Interviewer: How does an antibody grip a stretch of beta strand where acidic, basic and nonpolar side chains sit close together? That is the problem posed by our target, a secreted glycoprotein: MNRRTLLRRTAAASVALPLAGCLRSGNDEAGLTVAESTYEEGENGNAVVVATVSNPSGREASGTLYVNTEFDDESYTRVREITLGPNETTVVRVEYDVAYDDVTNASWNTDIVED

The starting antibody Fv is: VH: EVQLVESGGGLVQPGGSLRLSCAASGFTFSEFYMNWVRQAPGKGLEWVGEIGNKANSYTTHYAESVKGRFTISRDDSKNSLYLQMNSLKTEDTAVYYCARAVVYGFDDRKWYTGLHPWGQGTTVTVSS VL: DIVMTQTPLSLSVTPGQPASISCKSSQSLDDPRLGSYLNWVLQKPGQSPQRLIYEASERSSGVPDRFSGSGSGTDFTLKISRVEAEDVGVYYCMQTRSPITFGQGTKLEIK

Predicted structure:
Amino acid sequence: MNRRTLLRRTAAASVALPLAGCLRSGNDEAGLTVAESTYEEGENGNAVVVATVSNPSGREASGTLYVNTEFDDESYTRVREITLGPNETTVVRVEYDVAYDDVTNASWNTDIVED
Amino acid sequence: EVQLVESGGGLVQPGGSLRLSCAASGFTFSEFYMNWVRQAPGKGLEWVGEIGNKANSYTTHYAESVKGRFTISRDDSKNSLYLQMNSLKTEDTAVYYCARAVVYGFDDRKWYTGLHPWGQGTTVTVSS
Amino acid sequence: DIVMTQTPLSLSVTPGQPASISCKSSQSLDDPRLGSYLNWVLQKPGQSPQRLIYEASERSSGVPDRFSGSGSGTDFTLKISRVEAEDVGVYYCMQTRSPITFGQGTKLEIK
Repeated sequence: MNRRTLLRRTAAASVALPLAGCLRSGNDEAGLTVAESTYEEGENGNAVVVATVSNPSGREASGTLYVNTEFDDESYTRVREITLGPNETTVVRVEYDVAYDDVTNASWNTDIVED
Repeated sequence: EVQLVESGGGLVQPGGSLRLSCAASGFTFSEFYMNWVRQAPGKGLEWVGEIGNKANSYTTHYAESVKGRFTISRDDSKNSLYLQMNSLKTEDTAVYYCARAVVYGFDDRKWYTGLHPWGQGTTVTVSS
Repeated sequence: DIVMTQTPLSLSVTPGQPASISCKSSQSLDDPRLGSYLNWVLQKPGQSPQRLIYEASERSSGVPDRFSGSGSGTDFTLKISRVEAEDVGVYYCMQTRSPITFGQGTKLEIK
């Protein structure tokens, strides 16, 4: 579960594919998904993780996004409750009380647990 | 949709007992901590207690004002939360709400994203 | 227990004007690893409470962006940029550090 690289893992990449998935509504199975996430410096100089969450399904979906990070040797967890209508996308920004310039190793992952 | 519905309120004499229920739907009840909060007529909100999920061994905590008299329990197979109230006093007169919490944390420290949603409430009146 | 103190306890606002509510806690509500324990709850007349803001500044789903929360440590503020008639009710700050405690409430009315 712990990540030591810049890459992050999406909870369930549904793209699957045309075979069975095509016949299901929306994106196949998944309601909420993390399309991407990045690590950047915020306006005040603090570390920020930005996650793009989308609902490719044909119905409203809600759930809980977990953002787990590790800056050097310290672990952090932040939680965001998300509700998105069909085909909506939102950007979640998580700011830490950690100066961006003080971090030499950063890793993070995201997970969504649907309601 | 996520819903919580309380029931079981009523009129009871001091020293009596009453059991409240909270029926949950629209979410995986067994994964969440649950809380009771009350509001006396014309007053603010007062936390009553909480119960953890199975992973937390259903650990309960209570406000000092009700400790020893109230017991919180849950039945995950029925998506139900309960509040057993014994030795009731007139100051227990209130609307009782159940509320859901998402819990996370490190080690033994826990944190909520607040209480959401809340039920509609059920009224308990303790009077002679 | 952490004592939560709100000011003012009552607020009368002309529609379209801003409103601001202060909440002070007897202990810091910041956790650098987990975020803020501070929440704002609204109870509209005749309704059950509803969460407005969690983690000091995060709006719950469906809460209009005219509501904003700010603050850290022991000092927190809820602002409404332009009060509307539907905003009437009692606003509570709440902390979830343990045990959960609430401020006394701030009643917002339209004048």

Designer: It has to suit both the side chains and the backbone. Every structure and outcome here is computed, with designs judged at the interface, and nothing is measured. H: and L: mark the binder's heavy and light chains, target residues have no prefix, and numbering is sequential along each chain. Each variant is built on the best design so far, the incumbent, and compared with it.

Interviewer: Do H:F32L, H:F106R and L:S61G together strengthen the binder's hold?

Designer: No, predicted binding gets weaker. In the incumbent, H:F106 in CDR-H3 lies against S75, Y76 and T77, while H:F32 and L:S61 only graze the target. Losing the aromatic ring may be the cause, but the variant cannot be placed reliably, and the three effects are inseparable.

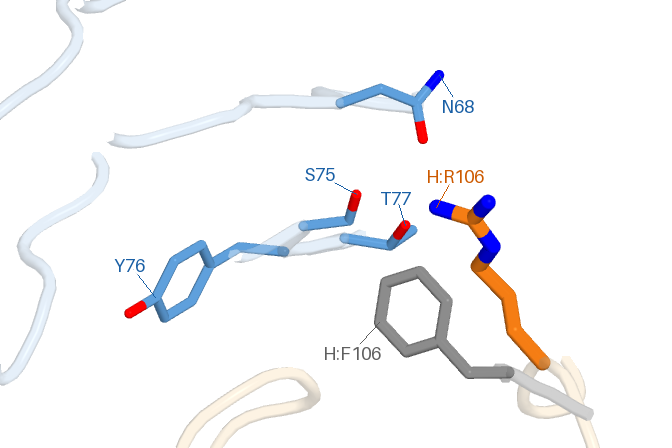
H:F106R overlaid on the incumbent's pose near S75, Y76 and T77, with the old side chain gray, the new one orange and target residues blue. In every panel, a dashed line is a polar contact in that particular model; the text counts only contacts that most of the models share.

Interviewer: Do H:F106H, H:T113H and L:R33I bring stronger binding?

Designer: No, modelled binding weakens sharply, and no trustworthy pose emerges. Besides H:F106, this replaces H:T113, which hydrogen-bonds to E81, and L:R33 in CDR-L1, whose side chain bonds to the S75 backbone and rests on Y76. Any of the three could be responsible.

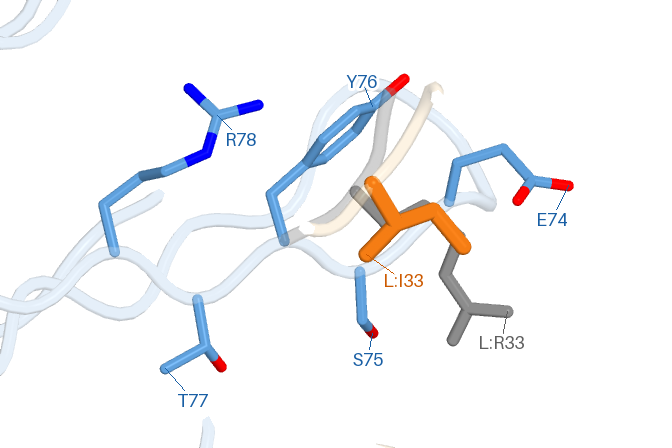
L:R33I overlaid on the incumbent's pose beside target residues E74 to R78.

Interviewer: With H:T113R alone, would the binder hold more firmly?

Designer: No, far less firmly in the prediction. This CDR-H3 threonine fits against V79 while bonding to E81. Arginine could in principle pair with E81, but the pose becomes uncertain, suggesting that the spot needs a small side chain.

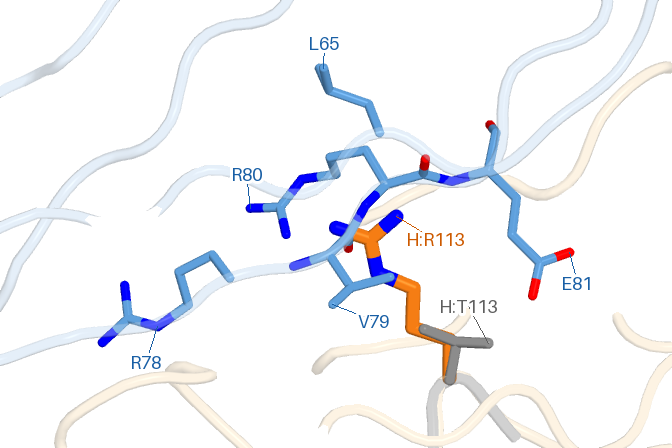
H:T113R overlaid on the incumbent's pose near V79, R80 and E81.

Interviewer: True or false: with L:Y54F, the binder no longer binds as well.

Designer: True, it is predicted to bind much less well. This framework tyrosine leans on R80 and hydrogen-bonds to the E81 backbone. Phenylalanine lacks only the hydroxyl, so that bond probably matters, although there is no dependable pose to confirm it.

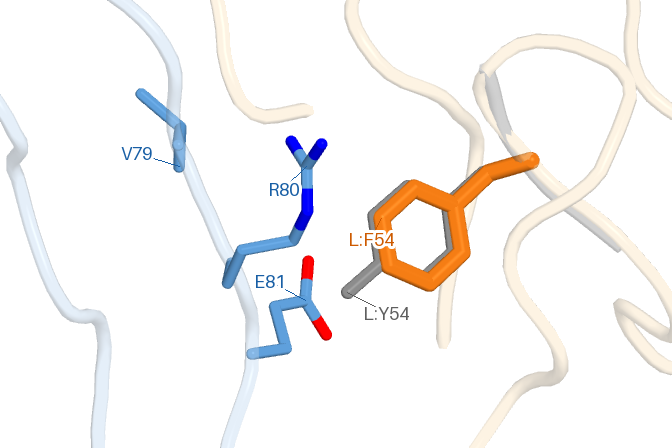
L:Y54F overlaid on the incumbent's pose near V79, R80 and E81.

Interviewer: Does L:P32R strengthen the hold?

Designer: Yes, it strengthens predicted binding and is carried forward. This CDR-L1 position keeps its backbone hydrogen bond to R78, and arginine adds one to the backbone of D97. Its reach and hydrogen-bond donors, which proline lacks, plausibly explain the gain.

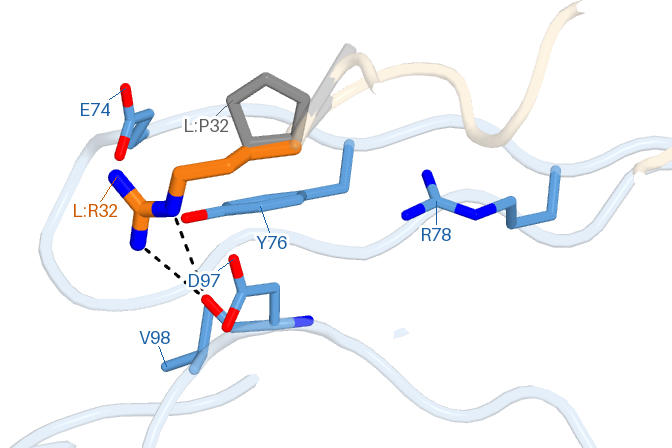
L:P32R with target residues E74, Y76, R78 and D97.

Interviewer: Next door, does L:R33K bring stronger binding?

Designer: No, computed binding roughly matches the incumbent's, so arginine stays. In a shifted pose, lysine gives up the E74 contact and S75 bond, keeps the Y76 packing and backbone pairing with T77, and gains a backbone bond to R78. Those changes may offset each other.

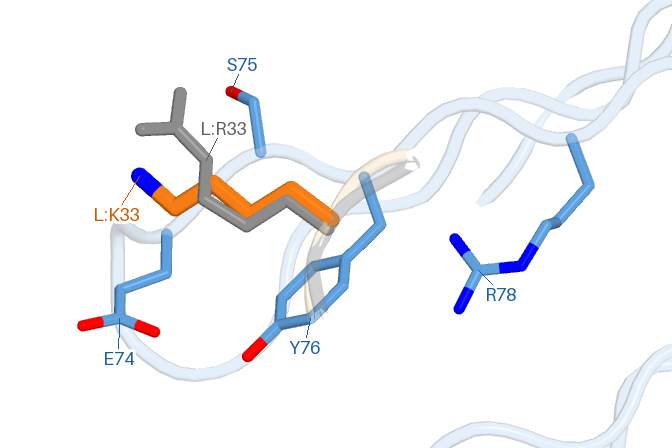
L:R33K with target residues E74, S75, Y76 and R78.

Interviewer: With L:L34Q, L:Y54Q and L:E55D, would it hold more firmly?

Designer: No, it is expected to hold far less firmly. L:L34 only brushes the target, but L:Y54 supplies that hydroxyl, and L:E55 in CDR-L2 forms salt bridges with R78 and R80. Shorter replacements at those two positions may fail to reach, though the pose is unresolved and the blame cannot be divided.

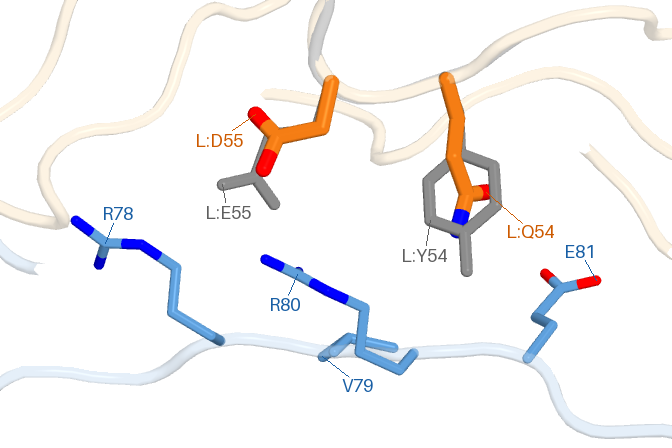
L:Y54Q and L:E55D overlaid on the incumbent's pose beside target residues R78 to E81.

Interviewer: True or false: with H:E31W, binding falls below the incumbent's.

Designer: False, predicted binding is about the same, and the incumbent stands. This CDR-H1 glutamate has no consistent partner, and tryptophan merely skims A20 as the pose shifts. The large ring apparently finds little to cover.

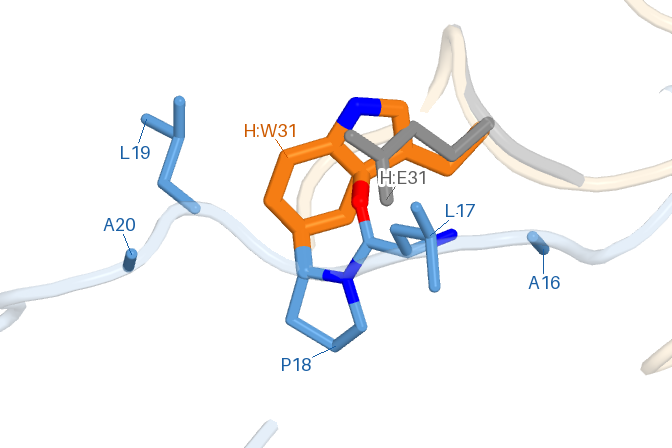
H:E31W near L19 and A20, with the earlier binder overlaid on the new pose.

Interviewer: Does H:V102R strengthen the hold?

Designer: Yes, modelled binding strengthens, making this the incumbent. Valine in CDR-H3 hardly reaches Y66, whereas arginine lies against T64, hydrogen-bonds to it and forms a salt bridge with D115. Length and positive charge seem to suit this spot.

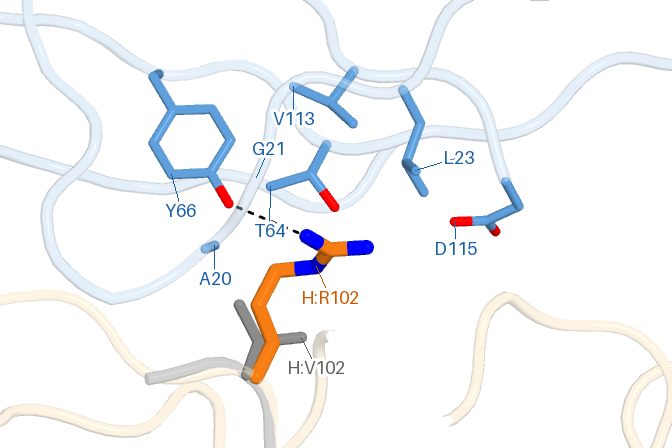
H:V102R near T64, Y66 and D115, with the earlier binder overlaid on the new pose.

Interviewer: In the same loop, does H:K110V bring stronger binding?

Designer: Yes, stronger binding is predicted, and the mutation is kept. The pose moves, but neither residue touches the target consistently, so the contacts do not explain the gain.

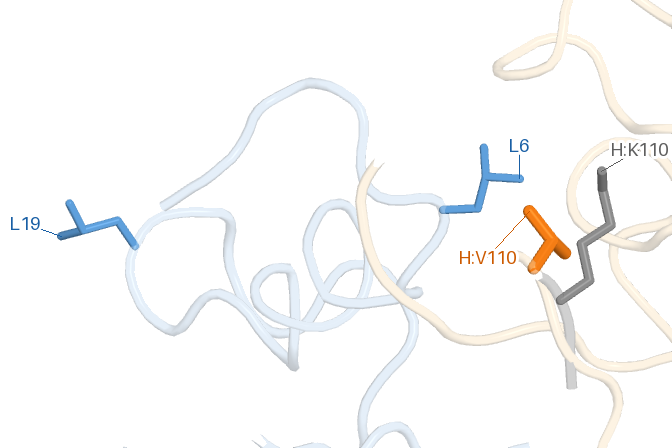
H:K110V with target residues L6 and L19.

Interviewer: With L:E55Y, would the binder hold more firmly?

Designer: No, far less firmly in the model. In an altered pose, tyrosine settles against R78 and V79 and bonds to the V79 backbone, but the salt bridges to R78 and R80 disappear. The new contacts seem a poor substitute for negative charge beside those arginines.

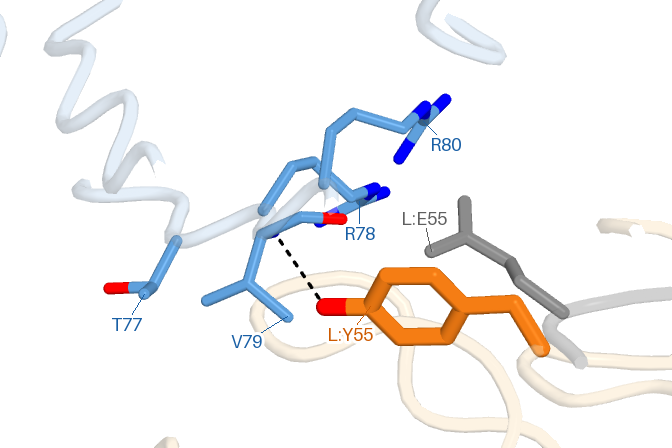
L:E55Y with target residues T77 to R80.

Interviewer: True or false: with H:Y104V, it no longer binds as well.

Designer: True, computed binding is much weaker. This CDR-H3 tyrosine spans T77 and V79, while valine reaches only V79 and the pose changes. A broad ring probably covers the strand as a short branched side chain cannot.

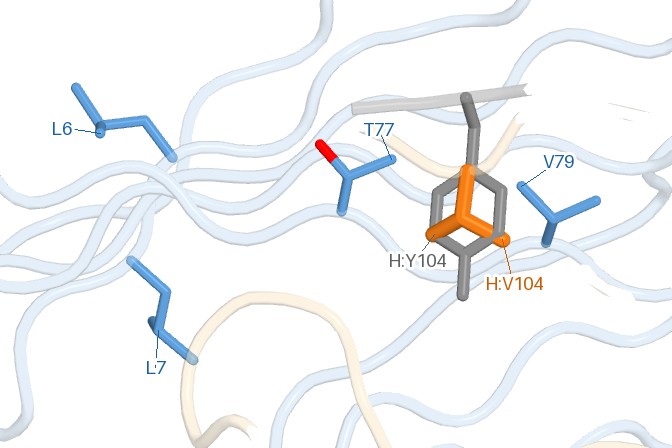
H:Y104V with target residues T77 and V79.

Interviewer: Do H:W111I, L:R33K and L:E58V together strengthen the hold?

Designer: Yes, predicted binding strengthens, and all three are carried forward. Neither residue at H:111 in CDR-H3 makes a lasting contact. L:K33 loses the S75 bond but keeps the other contacts, and L:V58 in CDR-L2 still rests on R80, without a salt bridge. The pose shifts, but these contacts leave the gain unexplained, and no single mutation earns the credit.

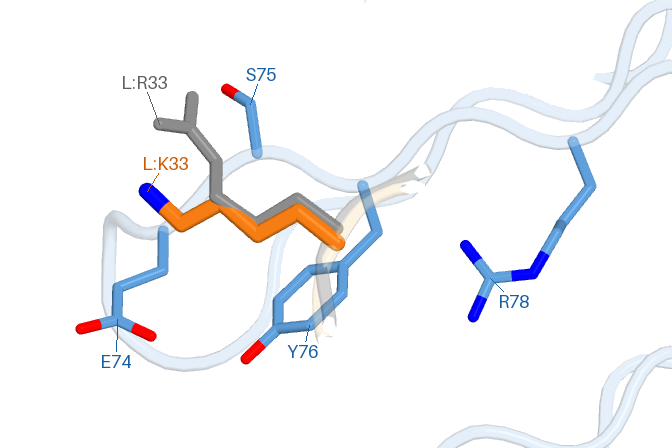
L:R33K with target residues E74, S75, Y76 and R78.

Interviewer: Does the reversal L:V58E bring stronger binding?

Designer: No, modelled binding is about level, so valine stays. The salt bridge to R80 returns yet seems to add little, perhaps because L:E55 already pairs with that arginine.

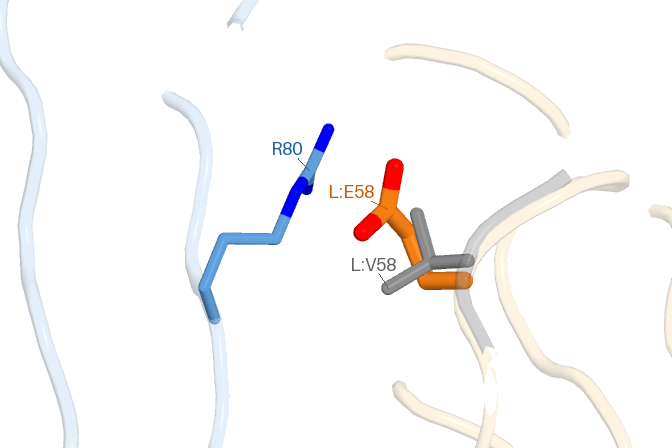
L:V58E with target residue R80.

Interviewer: With H:E31K, would the binder hold more firmly?

Designer: No, the predicted hold is far weaker. Neither residue contacts the target steadily. Elsewhere, L:K33 loses its packing against E74 and Y76, while H:R102 regains the D115 salt bridge and L:Y54 its R80 contact. Since tryptophan is tolerated here, added positive charge is a likelier cause than loss of the acid, but the contacts give no clear explanation.

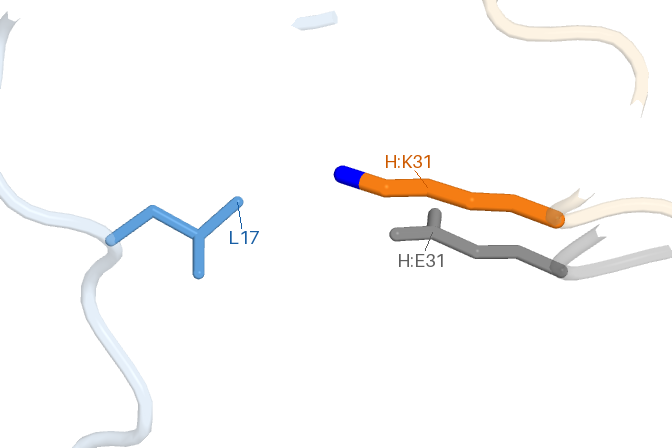
H:E31K with target residue L17.

Interviewer: Which design comes out best overall?

Designer: The one carrying H:V102R, H:K110V, H:W111I, L:P32R, L:R33K and L:E58V: VH: EVQLVESGGGLVQPGGSLRLSCAASGFTFSEFYMNWVRQAPGKGLEWVGEIGNKANSYTTHYAESVKGRFTISRDDSKNSLYLQMNSLKTEDTAVYYCARARVYGFDDRVIYTGLHPWGQGTTVTVSS VL: DIVMTQTPLSLSVTPGQPASISCKSSQSLDDRKLGSYLNWVLQKPGQSPQRLIYEASVRSSGVPDRFSGSGSGTDFTLKISRVEAEDVGVYYCMQTRSPITFGQGTKLEIK

It is predicted to bind far better than the start, with a confidently modelled interface. Here H:R102 pairs with E81 instead of D115, and L:R32 forms a salt bridge with E74 and a hydrogen bond with Y76.

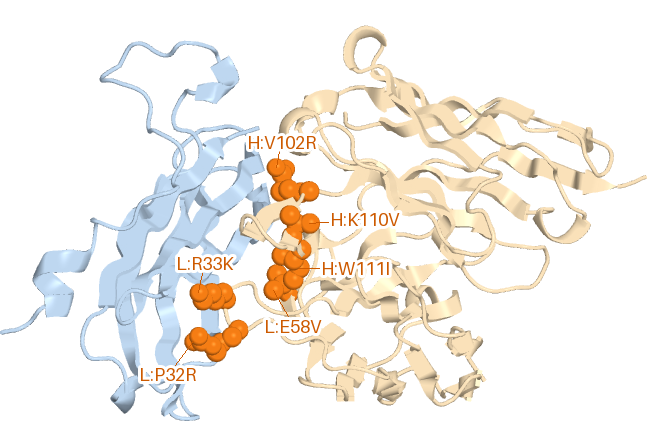
The final complex, with the target pale blue, the binder pale orange and side chains that differ from the start as orange spheres.

Interviewer: So what does this target want from a binder?

Designer: The predictions favor covering the strand from E74 to E81. That means an aromatic ring at H:104 and probably H:106, a small polar residue at H:113, tyrosine with its hydroxyl at L:54, and glutamate at L:55 facing R78 and R80. Arginines at L:32 and H:102 reach further polar and acidic partners, and the untested L:R51 also pairs with E81. L:33 accepts arginine or lysine while its backbone pairs with T77, and L:58 accepts valine or glutamate. The predictions argue against bulk at H:113, shrinking H:104, removing the L:54 hydroxyl or the L:55 charge, and placing lysine at H:31.